# Designing a nanobody against an integron gene cassette protein

The target is a putative integron gene cassette protein from bacteria, and the sequence used here may be just one of its domains. The binding site is mostly helical, with some loop residues alongside.

Target sequence: MPKIVVTPVFPILESVISRFYGQGALSPTRKHDDIWLEIEQSYELPDLRKILLELQALQSLDDNDLLNLWSKNSAYDFQAPIDARNFFKFFTRWIHSAVHVA

The binder is a 120-residue nanobody with three binding loops, CDR1 to CDR3, numbered sequentially along the chain.

Starting sequence: QVQLQESGGGLVQAGGSLRLSCAASGRTSSLIGMAWFRQTPGKEREFVAAIELSDGITLYADSVKGRLTISRGNAKNTVSLQMNVLKPDDTAVYYCAAYLWEDGDLSIYWGQGTQVTVSS

The two are predicted to dock like this:
Amino acid sequence: MPKIVVTPVFPILESVISRFYGQGALSPTRKHDDIWLEIEQSYELPDLRKILLELQALQSLDDNDLLNLWSKNSAYDFQAPIDARNFFKFFTRWIHSAVHVA
Amino acid sequence: QVQLQESGGGLVQAGGSLRLSCAASGRTSSLIGMAWFRQTPGKEREFVAAIELSDGITLYADSVKGRLTISRGNAKNTVSLQMNVLKPDDTAVYYCAAYLWEDGDLSIYWGQGTQVTVSS
């Protein structure tokens, strides 16, 4: 009998989300930019490159899959799937900039 | 503006091997990564593997680790997917994706797909 397997598709990124957006990590005064800077400062360049690669592959998923991945790993709720899409679009832009510093 | 050409699909017996290839052509100057996804009828597209083209960093879905290997191909802007110890569950259309950084944003291009059929 096949099991329903719920494995992390993007284990590094899902760990990042859990660490910085999970239970006990959120604060009413922290904005996304503050959190993204902290993420950038918490990982070495090779790991940031892996995060970027995961973000690129995640962007290939549809909006509902993005929302589901976010919701299972974070305590922060989006109102609609498009909000999760936009979050990941801008987060990808941030990580891309951090990896490809001019 | 970017075209992807997949090749190497076919019919193979369980336990066998296939090697898929994908070549990106056109406006590829900002190509940063490539990936393989697969899809069975009635299901959503499933991530398989990805590679960053400049440094070769790879990423794999858990279901394929140790059996499937993504690598940069011999030709520029080409990736391969070596598929070993194939199972009937690996039967799917395999799609190549290309990731480009255009105008400050990620652009995603898809190939037409190549069928892989694993018979028991």

Every structure and outcome here is a computational prediction, and none comes from an assay. Each step changes the baseline, the best design so far, and is compared with it.

## Step 1: Ile32 to Tyr and Tyr99 to Ser

Changing Ile32 in CDR1 to Tyr and Tyr99 in CDR3 to Ser makes predicted affinity fall sharply. Both original residues rest against target Gln56, and Tyr99 also hydrogen bonds to target Ser60. The variant cannot be placed reliably. Crowding at 32, a gap at 99 or both could be responsible.

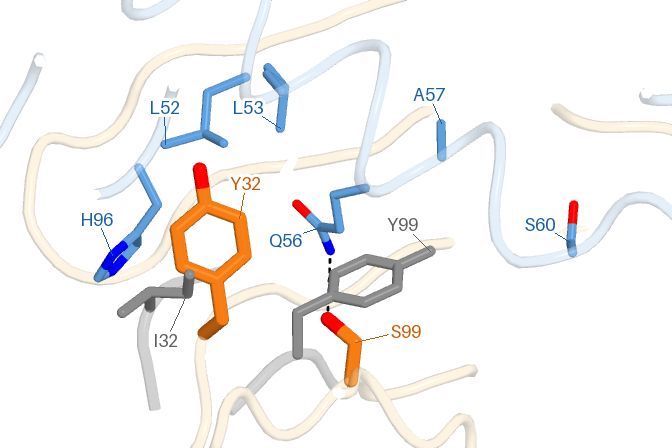
Ile32 to Tyr and Tyr99 to Ser near target Gln56 and Ser60, with old side chains gray, new ones orange and target residues blue. These views use one predicted model apiece and draw its polar contacts as dashes; the discussion ignores those that don't recur across predictions.

## Step 2: Gly33 to Ser and Trp101 to Leu

With Gly33 in CDR1 changed to Ser and Trp101 in CDR3 to Leu, the modelled interaction gets much weaker. Gly33 only grazes target Gln56, whereas Trp101 lies across target Thr92, Arg93 and His96. No dependable complex emerges. Losing the broad ring is a plausible cause, though Ser33 may contribute.

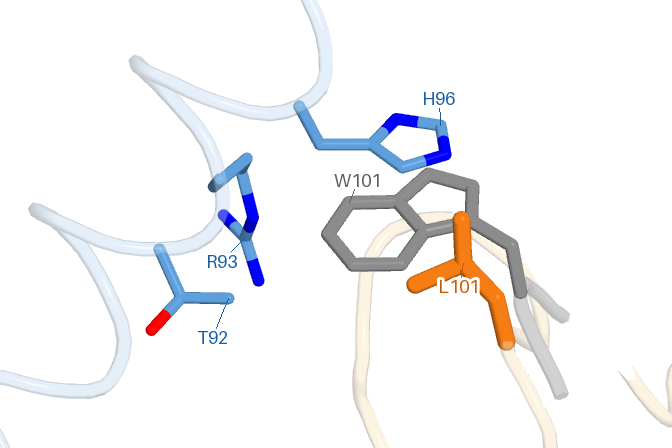
Trp101 to Leu beside target Thr92, Arg93 and His96.

## Step 3: Glu52 to Ile

Changing Glu52 in CDR2 to Ile is predicted to diminish binding greatly. Glu52 merely brushes target Leu53, which does little to explain why the variant finds no convincing position. An acidic or polar group may matter here.

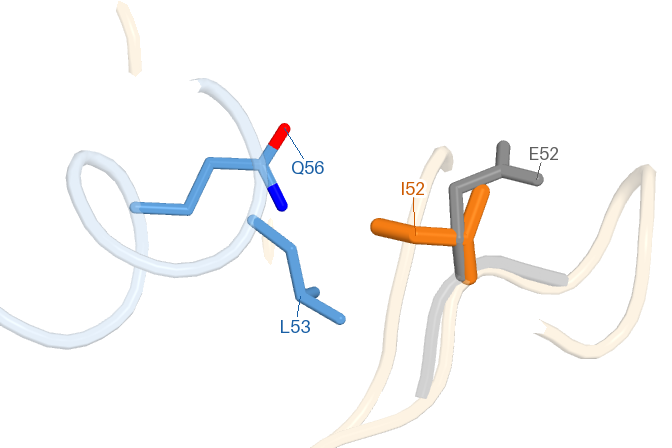
Glu52 to Ile, overlaid on the baseline pose, near target Leu53 and Gln56.

## Step 4: Leu59 to Trp

Predicted affinity falls steeply when Leu59 in CDR2 becomes Trp. The leucine nestles among target Phe10, Leu53 and Glu54. Tryptophan is probably too bulky for that space, and the binding arrangement becomes uncertain.

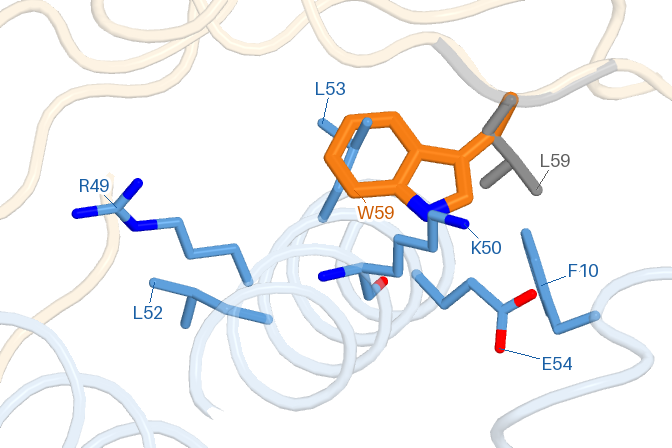
Leu59 to Trp, overlaid on the baseline pose, among target Phe10, Leu53 and Glu54.

## Step 5: Leu106 to Val

Shortening Leu106 in CDR3 to Val makes the modelled interaction far weaker. Leucine leans on target Gln56 and Gln59, and valine may be too short to do so. The variant has no reliable placement.

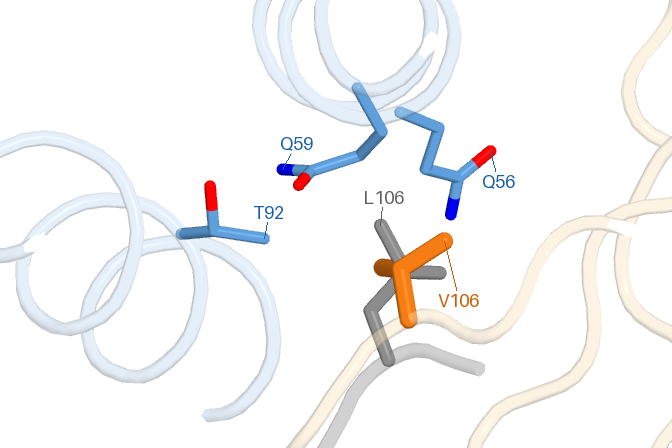
Leu106 to Val beside target Gln56 and Gln59.

## Step 6: Glu52 to Asp

Changing Glu52 to Asp is predicted to boost binding. Position 52 still only skims target Leu53, but binder Trp101 gains a hydrogen bond to target Gln56, while binder Ile32 eases away from that residue. Keeping the charge on a shorter side chain may let the loops settle differently. Asp52 joins the baseline.

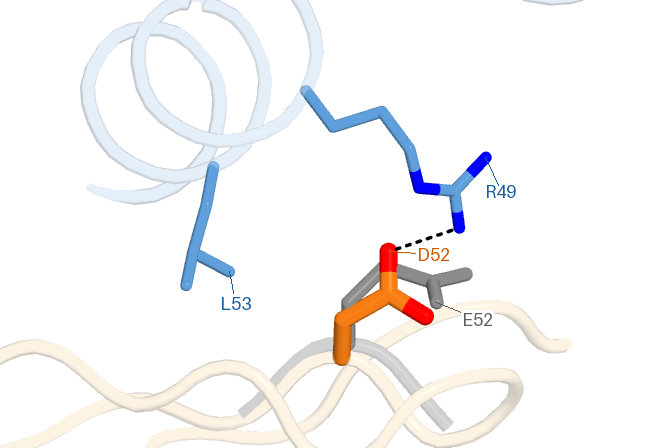
Glu52 to Asp near target Arg49 and Leu53.

## Step 7: Gly104 to Arg and Leu106 to Phe

Two CDR3 changes, Gly104 to Arg and Leu106 to Phe, make predicted affinity fall heavily. In the baseline, the Gly104 backbone hydrogen bonds to target Arg93, and Leu106 meets target Gln56 and Gln59. Both replacements add bulk, and the resulting complex is too uncertain to show which matters.

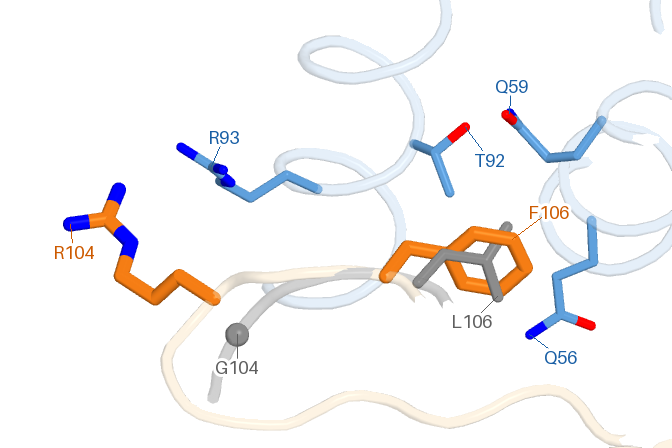
Gly104 to Arg and Leu106 to Phe near target Gln56, Gln59 and Arg93.

## Step 8: Gly104 to Arg

Gly104 to Arg alone is also predicted to diminish binding severely, again without a trustworthy complex. This change is therefore enough to account for the previous result. Arginine may be repelled by target Arg93, or may prevent a backbone shape that glycine adopts easily.

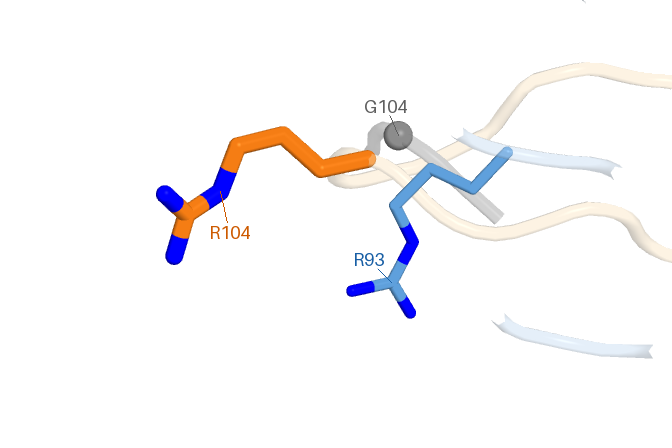
Gly104 to Arg next to target Arg93.

## Step 9: Leu59 to Ile

The modelled interaction gets stronger when Leu59 becomes Ile. The new side chain keeps contact with target Leu53 and Glu54 but gives up target Phe10, so added contact does not explain the gain. Isoleucine branches closer to the backbone and may fit this space better. Ile59 is carried forward.

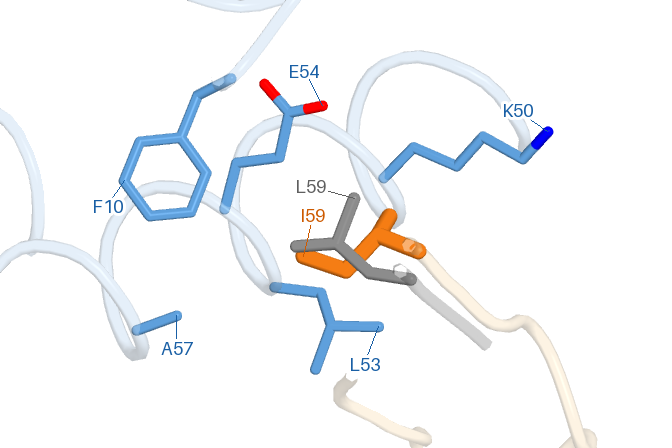
Leu59 to Ile among target Phe10, Leu53 and Glu54.

## Step 10: Ile57 to Leu

Changing Ile57 in CDR2 to Leu leaves predicted affinity essentially level. Both residues lie against target Arg49 and Lys50, whose long side chains offer nonpolar surface. Leucine also reaches target Leu53, without evident benefit, so the baseline keeps Ile57.

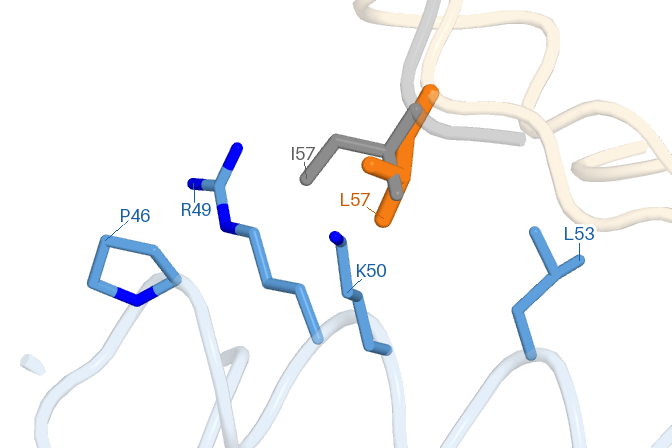
Ile57 to Leu beside target Arg49, Lys50 and Leu53.

## Step 11: Asp55 to Gln and Ile59 to Thr

When CDR2 residues Asp55 and Ile59 become Gln and Thr, predicted affinity falls a long way. The pair removes the charge that forms a salt bridge with target Arg49 and puts a smaller, polar residue where isoleucine meets target Leu53. Either could explain why the variant cannot be docked with confidence.

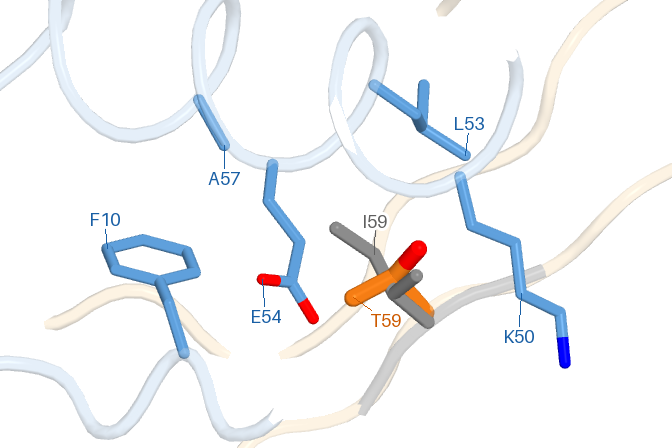
Ile59 to Thr, overlaid on the baseline pose, near target Leu53 and Glu54.

## Step 12: Ile32 to Thr and Tyr99 to Phe

Predicted affinity rises with Ile32 changed to Thr and Tyr99 to Phe. Where Ile32 only grazed target Gln56 and His100, Thr32 hydrogen bonds to Gln56. Phe99 lacks the hydroxyl that bonded to target Ser60, but its ring now covers target Leu53 and Ala57 as well as Gln56. Either the new polar bond or the wider nonpolar contact could help, and both changes enter the baseline.

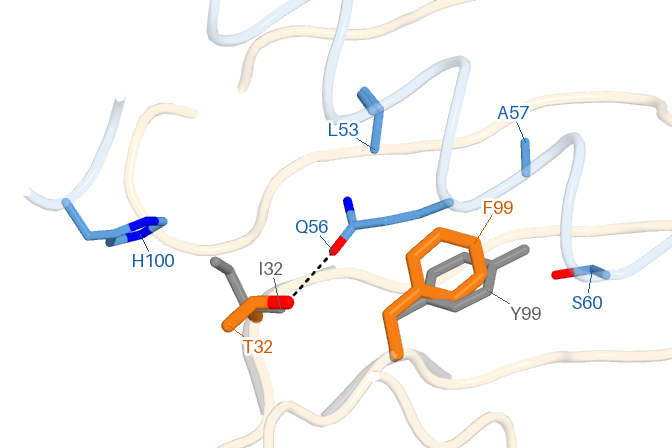
Ile32 to Thr and Tyr99 to Phe around target Leu53, Gln56, Ala57 and Ser60.

## Step 13: Ile59 to Leu and Phe99 to Leu

Returning Ile59 to Leu while changing Phe99 to Leu makes the modelled interaction much weaker. Both baseline residues press against target Leu53, and the variant has no dependable position. Since earlier designs accommodate Leu59, the loss of the ring at 99 is the likelier cause.

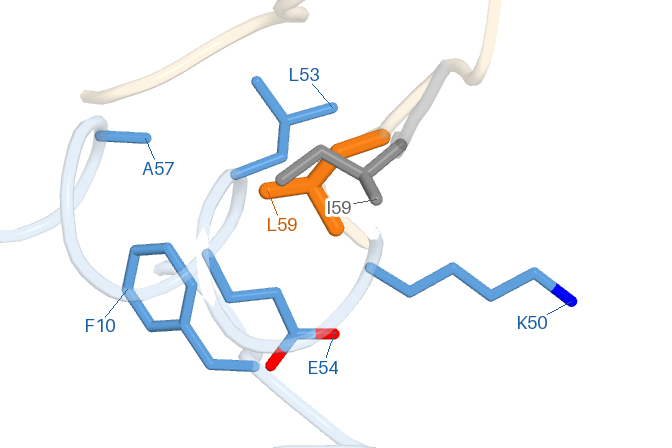
Ile59 to Leu near target Phe10, Leu53 and Glu54.

## Step 14: Leu106 to Phe

On its own, Leu106 to Phe is predicted to diminish binding. The ring still touches target Gln56 and Gln59. Elsewhere, however, binder Phe37 loses target Leu61, and binder Asp52 loses a salt bridge that it makes with target Arg49 in the current baseline. The larger residue may shift the whole nanobody. With valine also disfavored, leucine seems to be the best-fitting size.

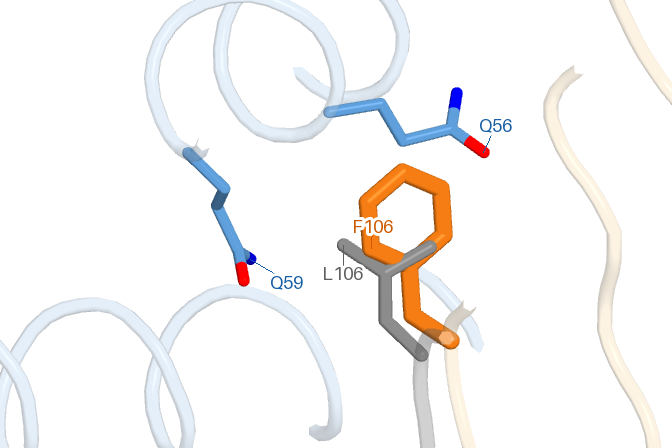
Leu106 to Phe against target Gln56 and Gln59.

## Step 15: Asp55 to Gln and Trp101 to Tyr

Changing Asp55 to Gln and Trp101 to Tyr leaves the modelled interaction about as strong as before. Gln55 rests against target Arg49 in place of the salt bridge. Tyr101 keeps the hydrogen bond to target Gln56 and contact with Thr92 and His96, but not Arg93.

Binder Ile57 gains target Pro46, while binder Phe99 loses target Ala57 and binder Gly104 loses its bond to target Arg93. Gains and losses may cancel, and neither change is kept. The tolerance of Gln55 here points toward Thr59 as the problem in step 11.

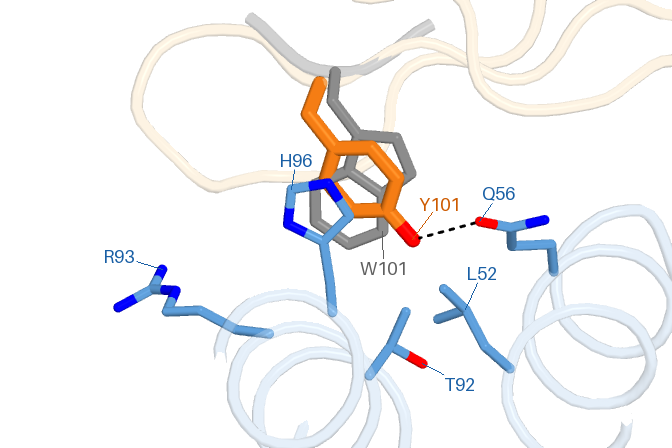
Trp101 to Tyr among target Gln56, Thr92, Arg93 and His96.

## Step 16: Asp55 to Gln and Ile57 to Leu

Together, Asp55 to Gln and Ile57 to Leu are predicted to boost binding. Gln55 lies along target Arg49, and Leu57 spans target Arg49, Lys50 and Leu53, where Ile57 in this baseline meets only Lys50. Neither binder residue 52 nor 55 now forms a salt bridge with Arg49, so close packing may outweigh charge pairing here. Leu57 alone made no clear difference on an earlier baseline, and the credit cannot be divided. Both changes are kept.

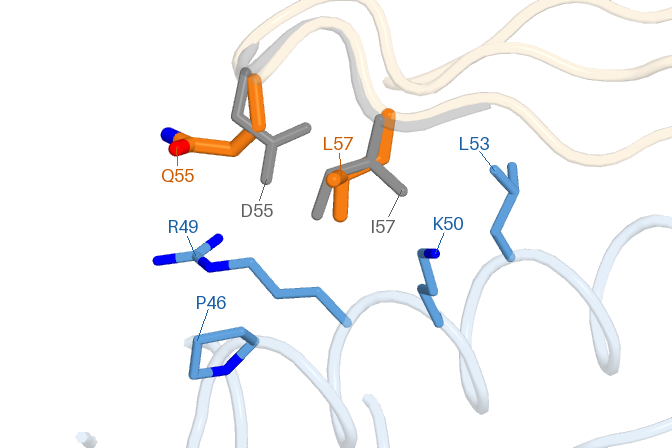
Asp55 to Gln and Ile57 to Leu beside target Arg49, Lys50 and Leu53.

## Step 17: Trp101 to Gln and Ile108 to Gln

Predicted affinity falls sharply when Trp101 and Ile108, both in CDR3, become Gln. Gln101 retains the hydrogen bond to target Gln56 and contact with His96 but loses Thr92 and Arg93. Ile108 sits against target Gln59 and Ser60, whereas Gln108 hydrogen bonds to the Gln59 backbone and to Ser60, which it still touches. Binder Phe99 also loses target Leu53. The added hydrogen bonds apparently fail to repay the lost nonpolar contact, though neither change is isolated.

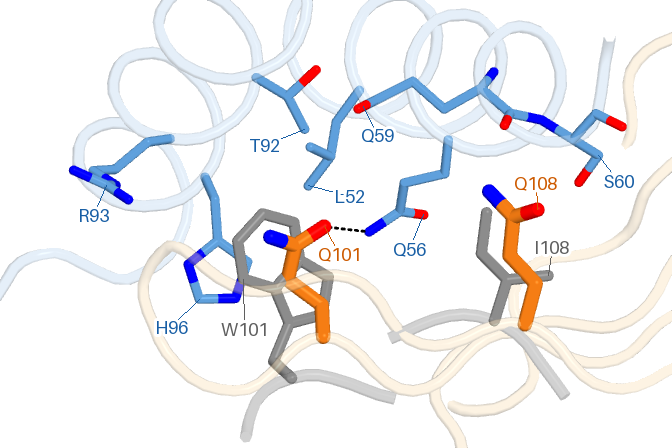
Trp101 to Gln and Ile108 to Gln near target Gln56, Gln59, Ser60 and His96.

## Step 18: Ala50 to Leu and Ile51 to Arg

Enlarging CDR2 residues Ala50 to Leu and Ile51 to Arg is predicted to diminish binding drastically. Ala50 sits against target Leu53, which Ile51 scarcely reaches. No credible complex results. Leucine may crowd the interface, arginine may disturb the nanobody's own packing, or both.

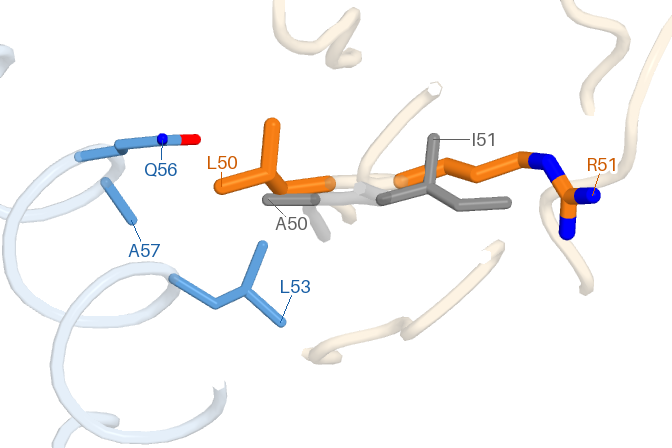
Ala50 to Leu and Ile51 to Arg near target Leu53, Gln56 and Ala57.

## Step 19: Phe99 to Leu

With Phe99 to Leu as the only change, the modelled interaction gets far weaker. Leucine just skims target Leu53 and Gln56 and misses Ala57. Binder Trp101 trades its hydrogen bond to target Gln56 for one to His96, and binder Phe37 loses target Leu61. Nonpolar character alone seems insufficient at 99, which supports the reading of step 13.

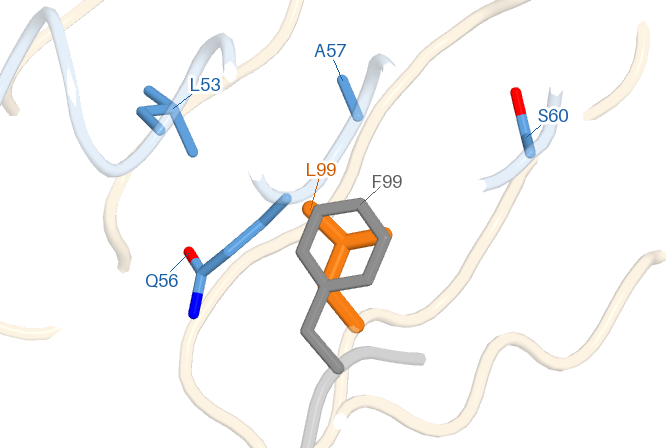
Phe99 to Leu facing target Leu53, Gln56 and Ala57.

## The final design

The best design is the baseline from step 16, carrying Thr32, Asp52, Gln55, Leu57, Ile59 and Phe99. Its predicted affinity is far higher than that of the starting nanobody, and its interface is modelled with confidence.

Final sequence: QVQLQESGGGLVQAGGSLRLSCAASGRTSSLTGMAWFRQTPGKEREFVAAIDLSQGLTIYADSVKGRLTISRGNAKNTVSLQMNVLKPDDTAVYYCAAFLWEDGDLSIYWGQGTQVTVSS

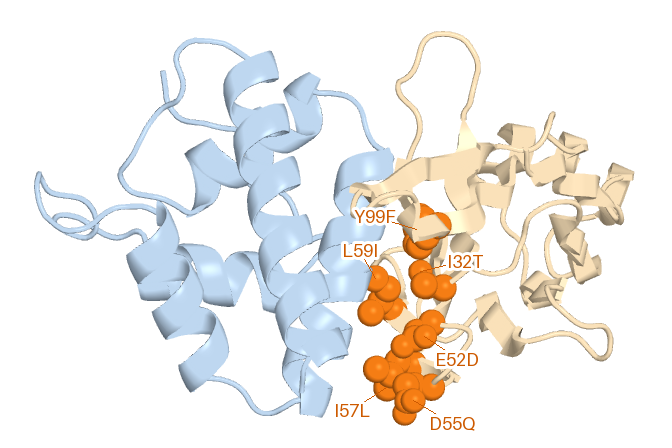
The final complex, with the target pale blue, the binder pale orange and side chains that differ from the start as orange spheres.

## What this target wants from a binder

The predictions favor closely fitted nonpolar side chains around target Leu53, Gln56 and Ala57. On the binder, that means an aromatic ring at 99, isoleucine at 59 and leucine at 106, with a small residue retained at 50. Framework residues Phe37, Phe47 and Trp110, never varied here, extend this surface toward target Phe10, Ser60 and Leu61, and binder Ile108 lies against target Gln59 and Ser60.

Near target Thr92, Arg93 and His96, they favor an aromatic residue at binder position 101 that can also hydrogen bond to target Gln56. Binder position 104 is best left as glycine, beside Asp105 and its salt bridge to target Arg93. Around target Arg49, binder Gln55 with Leu57 is preferred to keeping the salt bridges. Aspartate suits binder position 52, and threonine at 32 is favored in combination with Phe99.

In the binder, the predictions argue against tryptophan at 59, isoleucine at 52, arginine at 104, valine or phenylalanine at 106, and removing the ring at 99. More tentatively, they discourage a polar residue at 59 and trading the nonpolar contacts at 101 and 108 for hydrogen bonds.